A tryptophan sits on a helix of the target, a bacterial N-acetyltransferase, beside a sheet rich in aromatic residues and loops rich in acidic ones. A helical minibinder of 69 residues was varied against this site. All structures were modelled, and the effect of each change on binding was computed rather than measured.

Target sequence: MMYLETERLIVRSLQQSDELPFIEMASDGSLTEIYGDCGECHKWMGRFISEAMELEALNNPRNEYLAFAIEEKVSHAVVGSVGSSFYEDFDEVGVTYFIGAKYRGNGYAAEALLSFVNYLCTTYDIAKLVATANVHNIASCKTLEQADFVLVETKMYQDLYDECEGMSNIYIRKK

Starting binder: SDDEIEELFDASLEAARAVRRERRRRGSMSASESIELFRERKRELLGDDDDDNEEIALQIYFLFLYYMR

Predicted structure:
Amino acid sequence: MMYLETERLIVRSLQQSDELPFIEMASDGSLTEIYGDCGECHKWMGRFISEAMELEALNNPRNEYLAFAIEEKVSHAVVGSVGSSFYEDFDEVGVTYFIGAKYRGNGYAAEALLSFVNYLCTTYDIAKLVATANVHNIASCKTLEQADFVLVETKMYQDLYDECEGMSNIYIRKK
Amino acid sequence: SDDEIEELFDASLEAARAVRRERRRRGSMSASESIELFRERKRELLGDDDDDNEEIALQIYFLFLYYMR
Repeated sequence: MMYLETERLIVRSLQQSDELPFIEMASDGSLTEIYGDCGECHKWMGRFISEAMELEALNNPRNEYLAFAIEEKVSHAVVGSVGSSFYEDFDEVGVTYFIGAKYRGNGYAAEALLSFVNYLCTTYDIAKLVATANVHNIASCKTLEQADFVLVETKMYQDLYDECEGMSNIYIRKK
Repeated sequence: SDDEIEELFDASLEAARAVRRERRRRGSMSASESIELFRERKRELLGDDDDDNEEIALQIYFLFLYYMR
């Protein structure tokens, strides 16, 4: 079980009560790049959360993805997610995150991600993390830099969910 | 039903993993090729009668591609 406090946030293990806030974030149209057309997500979101809880219990981030909740301390609102998986294209554990549209512009992504990457490196003895962002995604590039990722390469790259190659920044964070 | 959703979720996860393995083997795959492979693998696991769940399966597929990059 994970519970990380930051100045304004709690980054923590998913729990079954996160189903409704995740459905709400998925349903406002701002996360279609992650959830696709979200019309049916109420039918499977509960299973996703139980899967994420099972995968966390395996303690195996080099083989299974991890997904976690980002919560605001004061309101208790679930505002986004951080996660990791093994990025086969780089032979390293990589990180991903999102913030729901209502909560963007507050620096929450960087605040959560910095705490999360410290947790990953410490808990799983990971020496190096990778992340990627399209060069035009200025917010993501800034978030990664604020979480102590360092740009090491810019190249044409196609992420698994991309329709085609795009110029992308490749970031590394060492422990 | 809960059993149907669990089976669909598990099959979709396995199908998404198969797409990830194939993309690594080839070096790249177009989005349309990836979606077609996903559909093929899901059909192999669940049979032809799951056409009603296509939209749900694609939602699960994109979720897993995001988290399992």

## Trial 1

Together, I56->M and R69->Y were predicted to be deleterious relative to the starting design, which remained the working design. In the binder's third helix, M56 kept the isoleucine's contacts. At the C-terminus, Y69 found new hydrogen bonds but gave up the salt bridge to target D159, while binder contacts with target Q158, L160 and E163 also lapsed.

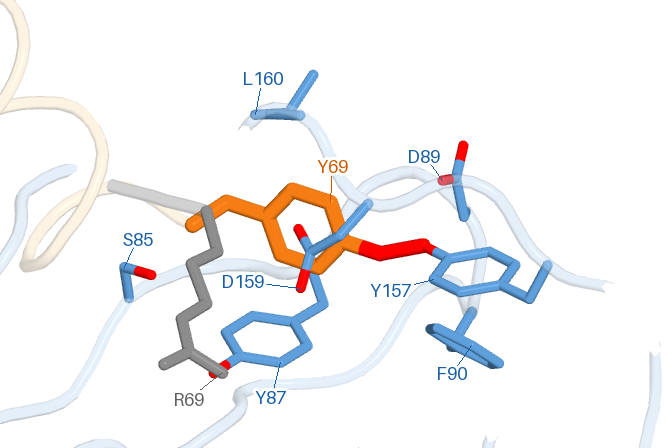
R69->Y near target Y87, D89, Y157 and D159, with the old side chain gray, the new one orange and target residues blue. Only one of the repeated predictions is pictured each time, with dashes for its possible hydrogen bonds; only those that persist from model to model count as bonds in the text.

## Trial 2

A variant with R24->N and L65->F scored below the working design and was dropped. In the first helix, N24 lost the arginine's salt bridge and hydrogen bond to target E88. F65 still lay against target L160 and Y161, but neighbouring binder Y66 lost its hydrogen bond to target T96.

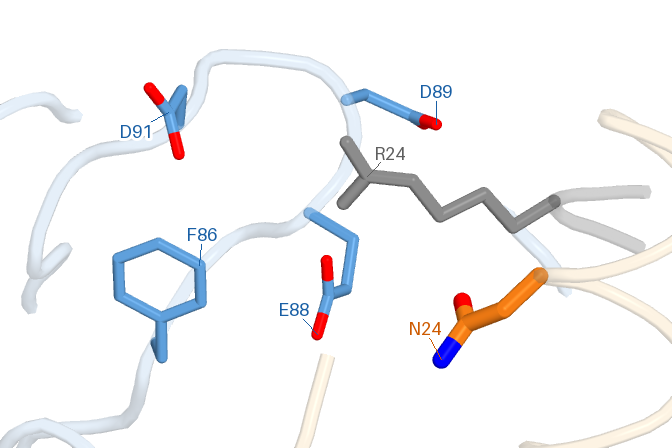
R24->N beside target E88 and D89.

## Trial 3

R20->F with I56->Y was expected to reduce affinity sharply and was discarded. F20 lost the salt bridge to target E88 and the contact with L160. Y56 touched target K43 but no longer E40 or W44. Either loss could have contributed.

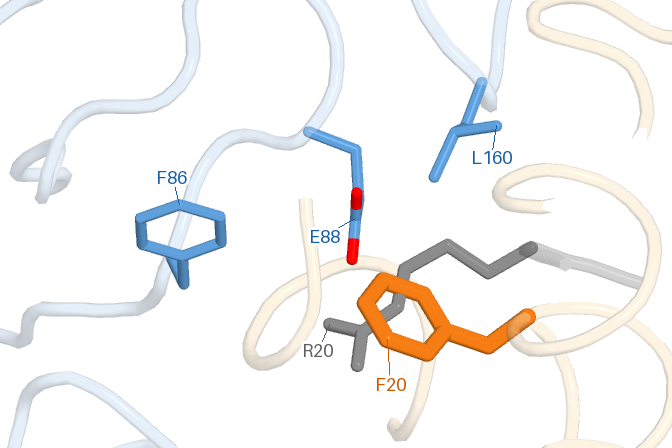
R20->F among target F86, E88 and L160.

## Trial 4

The pair F62->R and Y66->F was predicted to be beneficial and entered the working design. Whereas F62 had only grazed the target, R62 rested against its Y35. F66 gave up hydrogen bonds to target T96 and the Y97 backbone but lay against I34, T96, Y97 and F98, a largely nonpolar pocket suited to a phenyl ring. Binder E6 also gained a salt bridge to target R47.

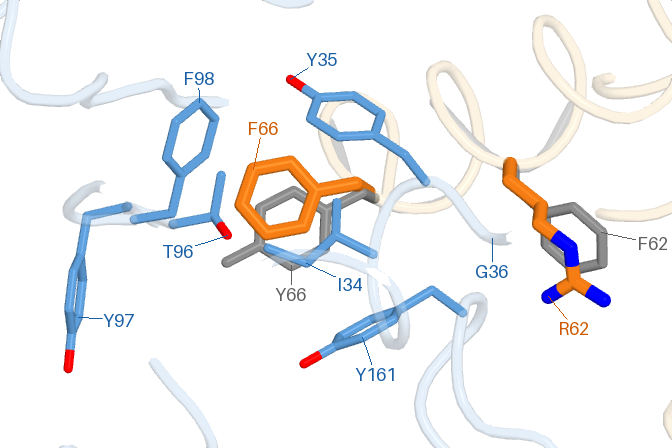
Y66->F and F62->R with target I34, Y35, T96, Y97 and F98.

## Trial 5

With S34->K and L63->I, the binder was predicted to bind more tightly, and both changes were kept. In the second helix, S34 had made no lasting contact, whereas K34 hydrogen-bonded to the backbone of target L160 and D162. A long cationic side chain plausibly suited that acidic loop, although it was not tested alone. I63 retained the leucine's contacts with target Y35, W44 and F48.

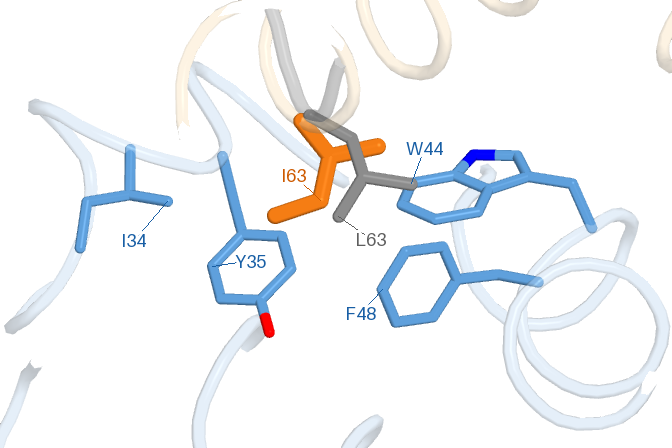
L63->I against target Y35, W44 and F48.

## Trial 6

R62->N and R69->Q were jointly predicted to be neutral and were not adopted. N62 touched target Y35, where R62 in the working design touched G36. Q69 lost the salt bridge to target D159 but stayed against it and Y87, and its backbone hydrogen-bonded to S85. The terminal charge therefore seemed dispensable.

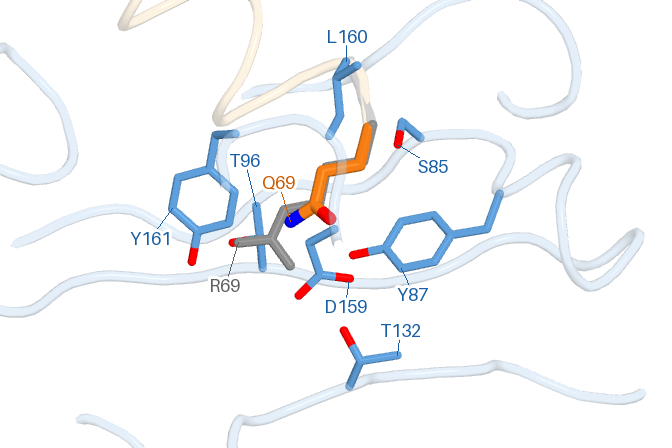
R69->Q near target S85, Y87, D159 and Y161.

## Trial 7

Combining Q59->H with I63->V was expected to leave affinity about the same, so the working design stood. H59 kept a hydrogen bond to the backbone of target D37 but exchanged contacts with C38, E40 and W44 for Y35 and G36. The smaller V63 still reached the target's aromatic cluster of Y35, W44 and F48.

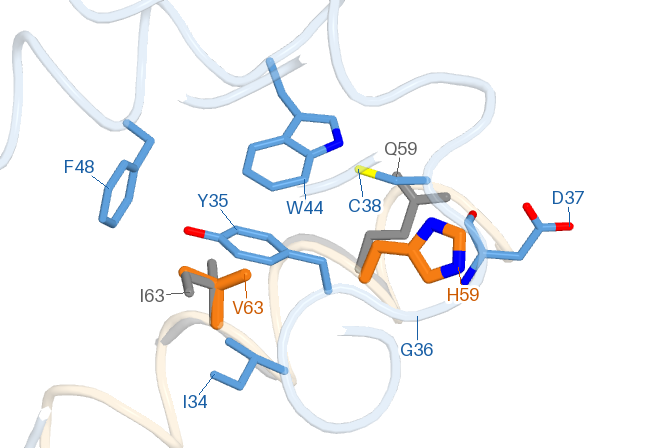
Q59->H and I63->V with target Y35, D37, W44 and F48.

## Trial 8

The binder carrying R62->P and M68->F scored far below the working design and was set aside. P62 hardly met the target, and F68 left target Y65 for L160. The whole binder shifted, and its R20 and R23 lost hydrogen bonds to the target backbone. Proline may have distorted the third helix, though the bulkier F68 could also have displaced it.

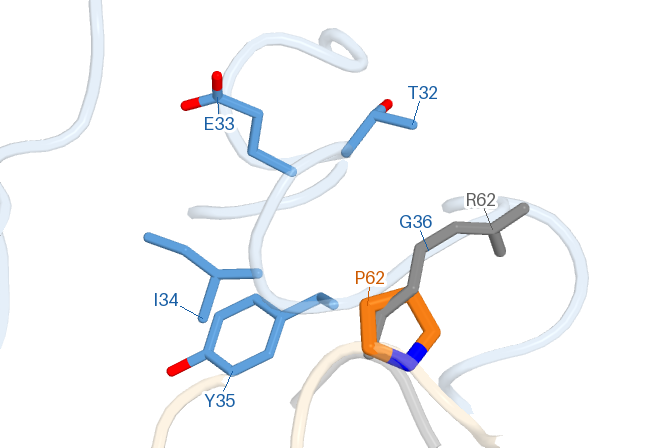
R62->P beside target I34, Y35 and G36.

## Trial 9

F9->Y and L13->M, both in the first helix, scored level with the working design and were not retained. Y9 preserved the ring's contacts with target R47, F48 and E51 and added a hydrogen bond to E51. M13 remained peripheral. The loss of binder contacts with target Q158 and Y65 may have offset the new bond.

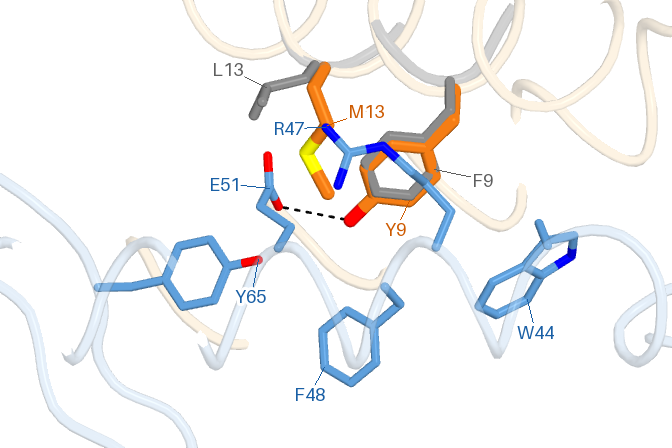
F9->Y and L13->M near target R47, F48, E51 and Y65.

## Trial 10

E6->D together with Q59->E was expected to enhance affinity, and the working design took both. D6 preserved the salt bridge to target R47. E59 kept the hydrogen bond to target W44 and, in place of the bond to the D37 backbone, engaged the backbone of G39, E40 and C41. Backbone NH groups can cradle a carboxylate, which may explain how an acid fitted this acidic loop.

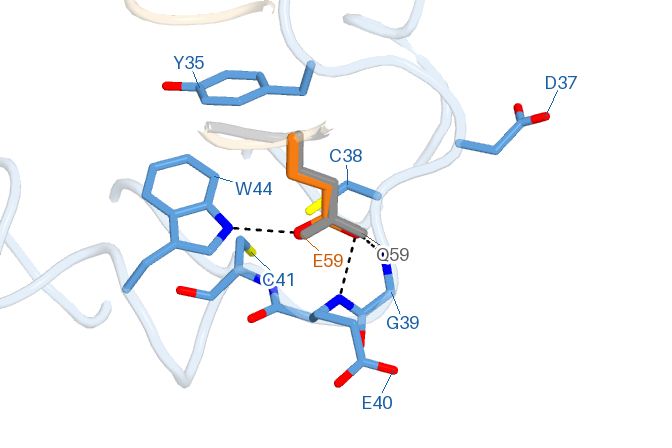
Q59->E beside target G39, E40, C41 and W44.

## Trial 11

L65->E plus F66->A was predicted to bind more weakly and was not carried forward. E65 lost contact with target Y161 and brought a negative charge toward an acidic loop. A66 only brushed target I34 and T96, probably leaving the ring's pocket largely empty.

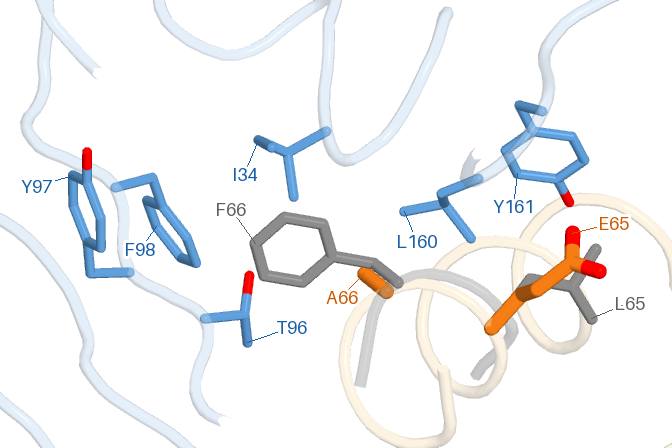
F66->A and L65->E with target I34, T96, F98, L160 and Y161.

## Trial 12

F9->R and I63->A were together predicted to be strongly deleterious, and neither was kept. R9 formed a salt bridge to target E51 but placed its charge near target R47, which lost its salt bridge to binder D10. Both R9 and A63 lost contact with target F48, suggesting that this ring needed nonpolar cover.

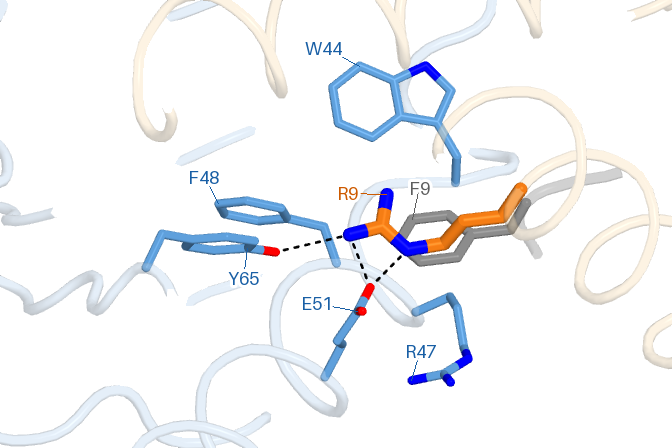
F9->R among target R47, F48 and E51.

## Trial 13

Introducing I56->V and F66->I was expected to reduce affinity, leaving the working design unchanged. V56 no longer reached target K43. I66 touched target I34, Y35 and Y161 but lost T96, Y97 and F98, so a branched aliphatic side chain apparently could not replace the ring against the sheet.

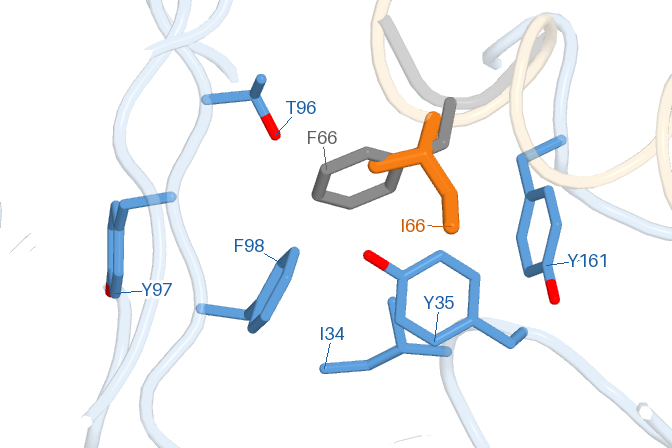
F66->I with target I34, Y35, T96, Y97, F98 and Y161.

## Trial 14

The combination of I56->Y and R69->I scored below the working design and was dropped. Y56 this time added contact with target W44. I69 left target D159 and Y161 for the strand residues G94, V95 and T96, and binder Y67 lost its backbone hydrogen bond to target S85. The nonpolar terminus may have unsettled the end of the helix.

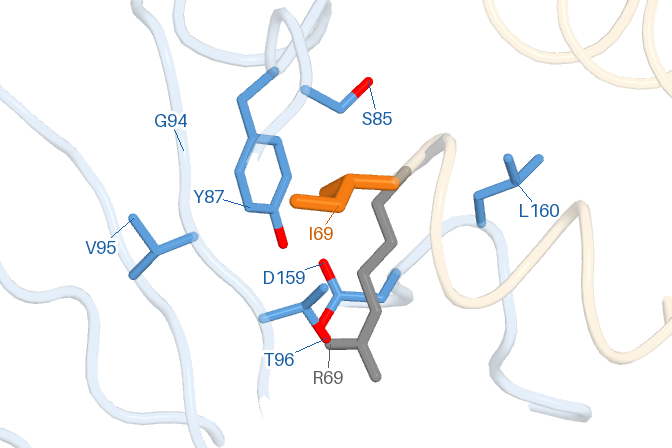
R69->I near target S85, Y87, G94, V95 and T96.

## Trial 15

No appreciable change in affinity was predicted for R20->K with R69->Q, and the arginines stayed. K20 lacked the salt bridge to target E88 but still touched it and L160, and kept the hydrogen bond to the F86 backbone. Q69 remained near target D159 and Y161 and hydrogen-bonded to Y87. Long polar side chains appeared sufficient at both positions.

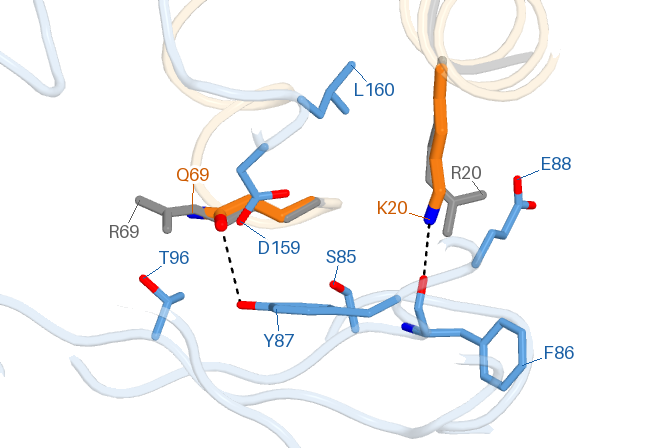
R69->Q and R20->K with target F86, Y87, E88, D159 and L160.

## Trial 16

A binder bearing R20->T and R69->L was predicted to bind more weakly and was discarded. The short T20 lost target F86 and E88 and scarcely reached L160. Like isoleucine before it, L69 left target D159 and Y161 for G94 and V95, and binder Y67 again lost its bond to target S85.

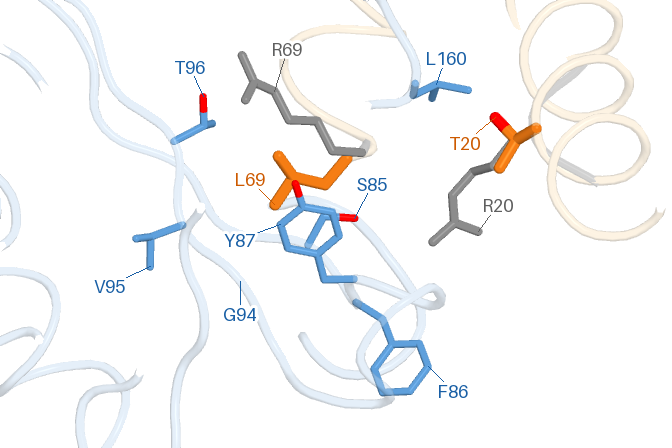
R69->L and R20->T with target S85, F86, G94, V95 and L160.

## Trial 17

R24->Q with F66->Y was predicted to be neutral and was not taken up. Q24 touched target E88 without a salt bridge. Y66 regained its hydrogen bonds to target T96 and the Y97 backbone, with no net benefit for the pair. Either ring seemed acceptable, so the gain in trial 4 could not be assigned to removing the hydroxyl.

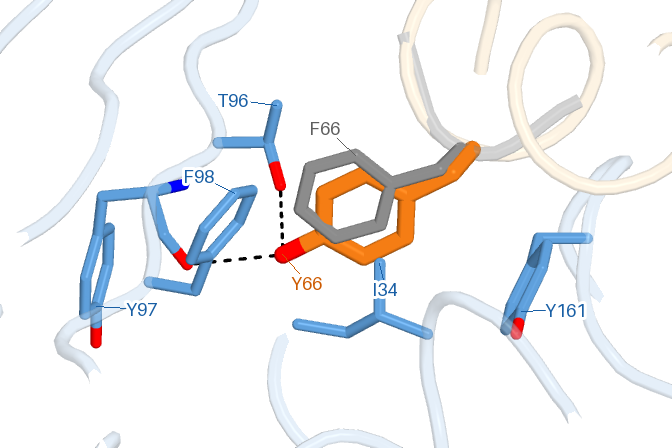
F66->Y among target I34, T96, Y97, F98 and Y161.

## Final design and the target's preferences

The best design came from trial 10 and carried E6->D, S34->K, Q59->E, F62->R, L63->I and Y66->F. It scored far above the start, with a confidently modelled interface.

Final binder: SDDEIDELFDASLEAARAVRRERRRRGSMSASEKIELFRERKRELLGDDDDDNEEIALEIYRIFLFYMR

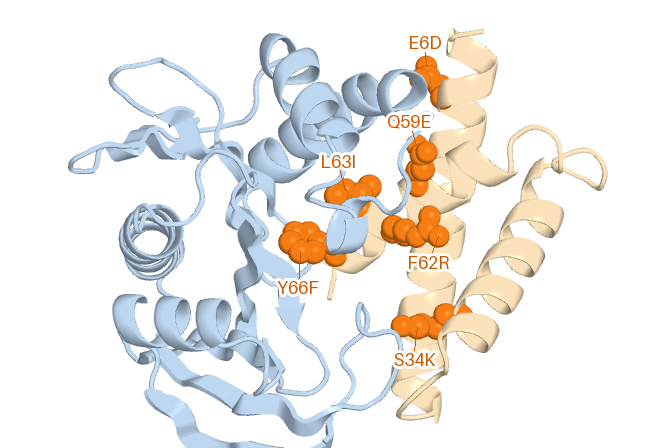
The final complex, with the target pale blue, the binder pale orange and side chains that differ from the start as orange spheres.

Because changes came in pairs, preferences at single positions remained inferences. The predictions favored a nonpolar core, with F or Y at binder position 9 against target F48, an aliphatic residue larger than alanine at 63 against target Y35, W44 and F48, and F or Y at 66 against target T96 and F98. Binder Y67, never varied, lay against the sheet and hydrogen-bonded to target S81.

Around this core, they favored long polar binder residues facing the target's acidic loops: R or K at 20, R or Q at 24 and 69, and K at 34. Acids suited binder position 6, opposite target R47, and 59, beside the backbone of target G39 to C41. Position 56 fared best as isoleucine, and 65 as leucine.

The predictions disfavored designs with proline in the third helix, a positive charge at binder position 9, alanine at 63 or 66, short side chains at 20 or 24, phenylalanine at 20, or a hydrophobic or aromatic residue at 69.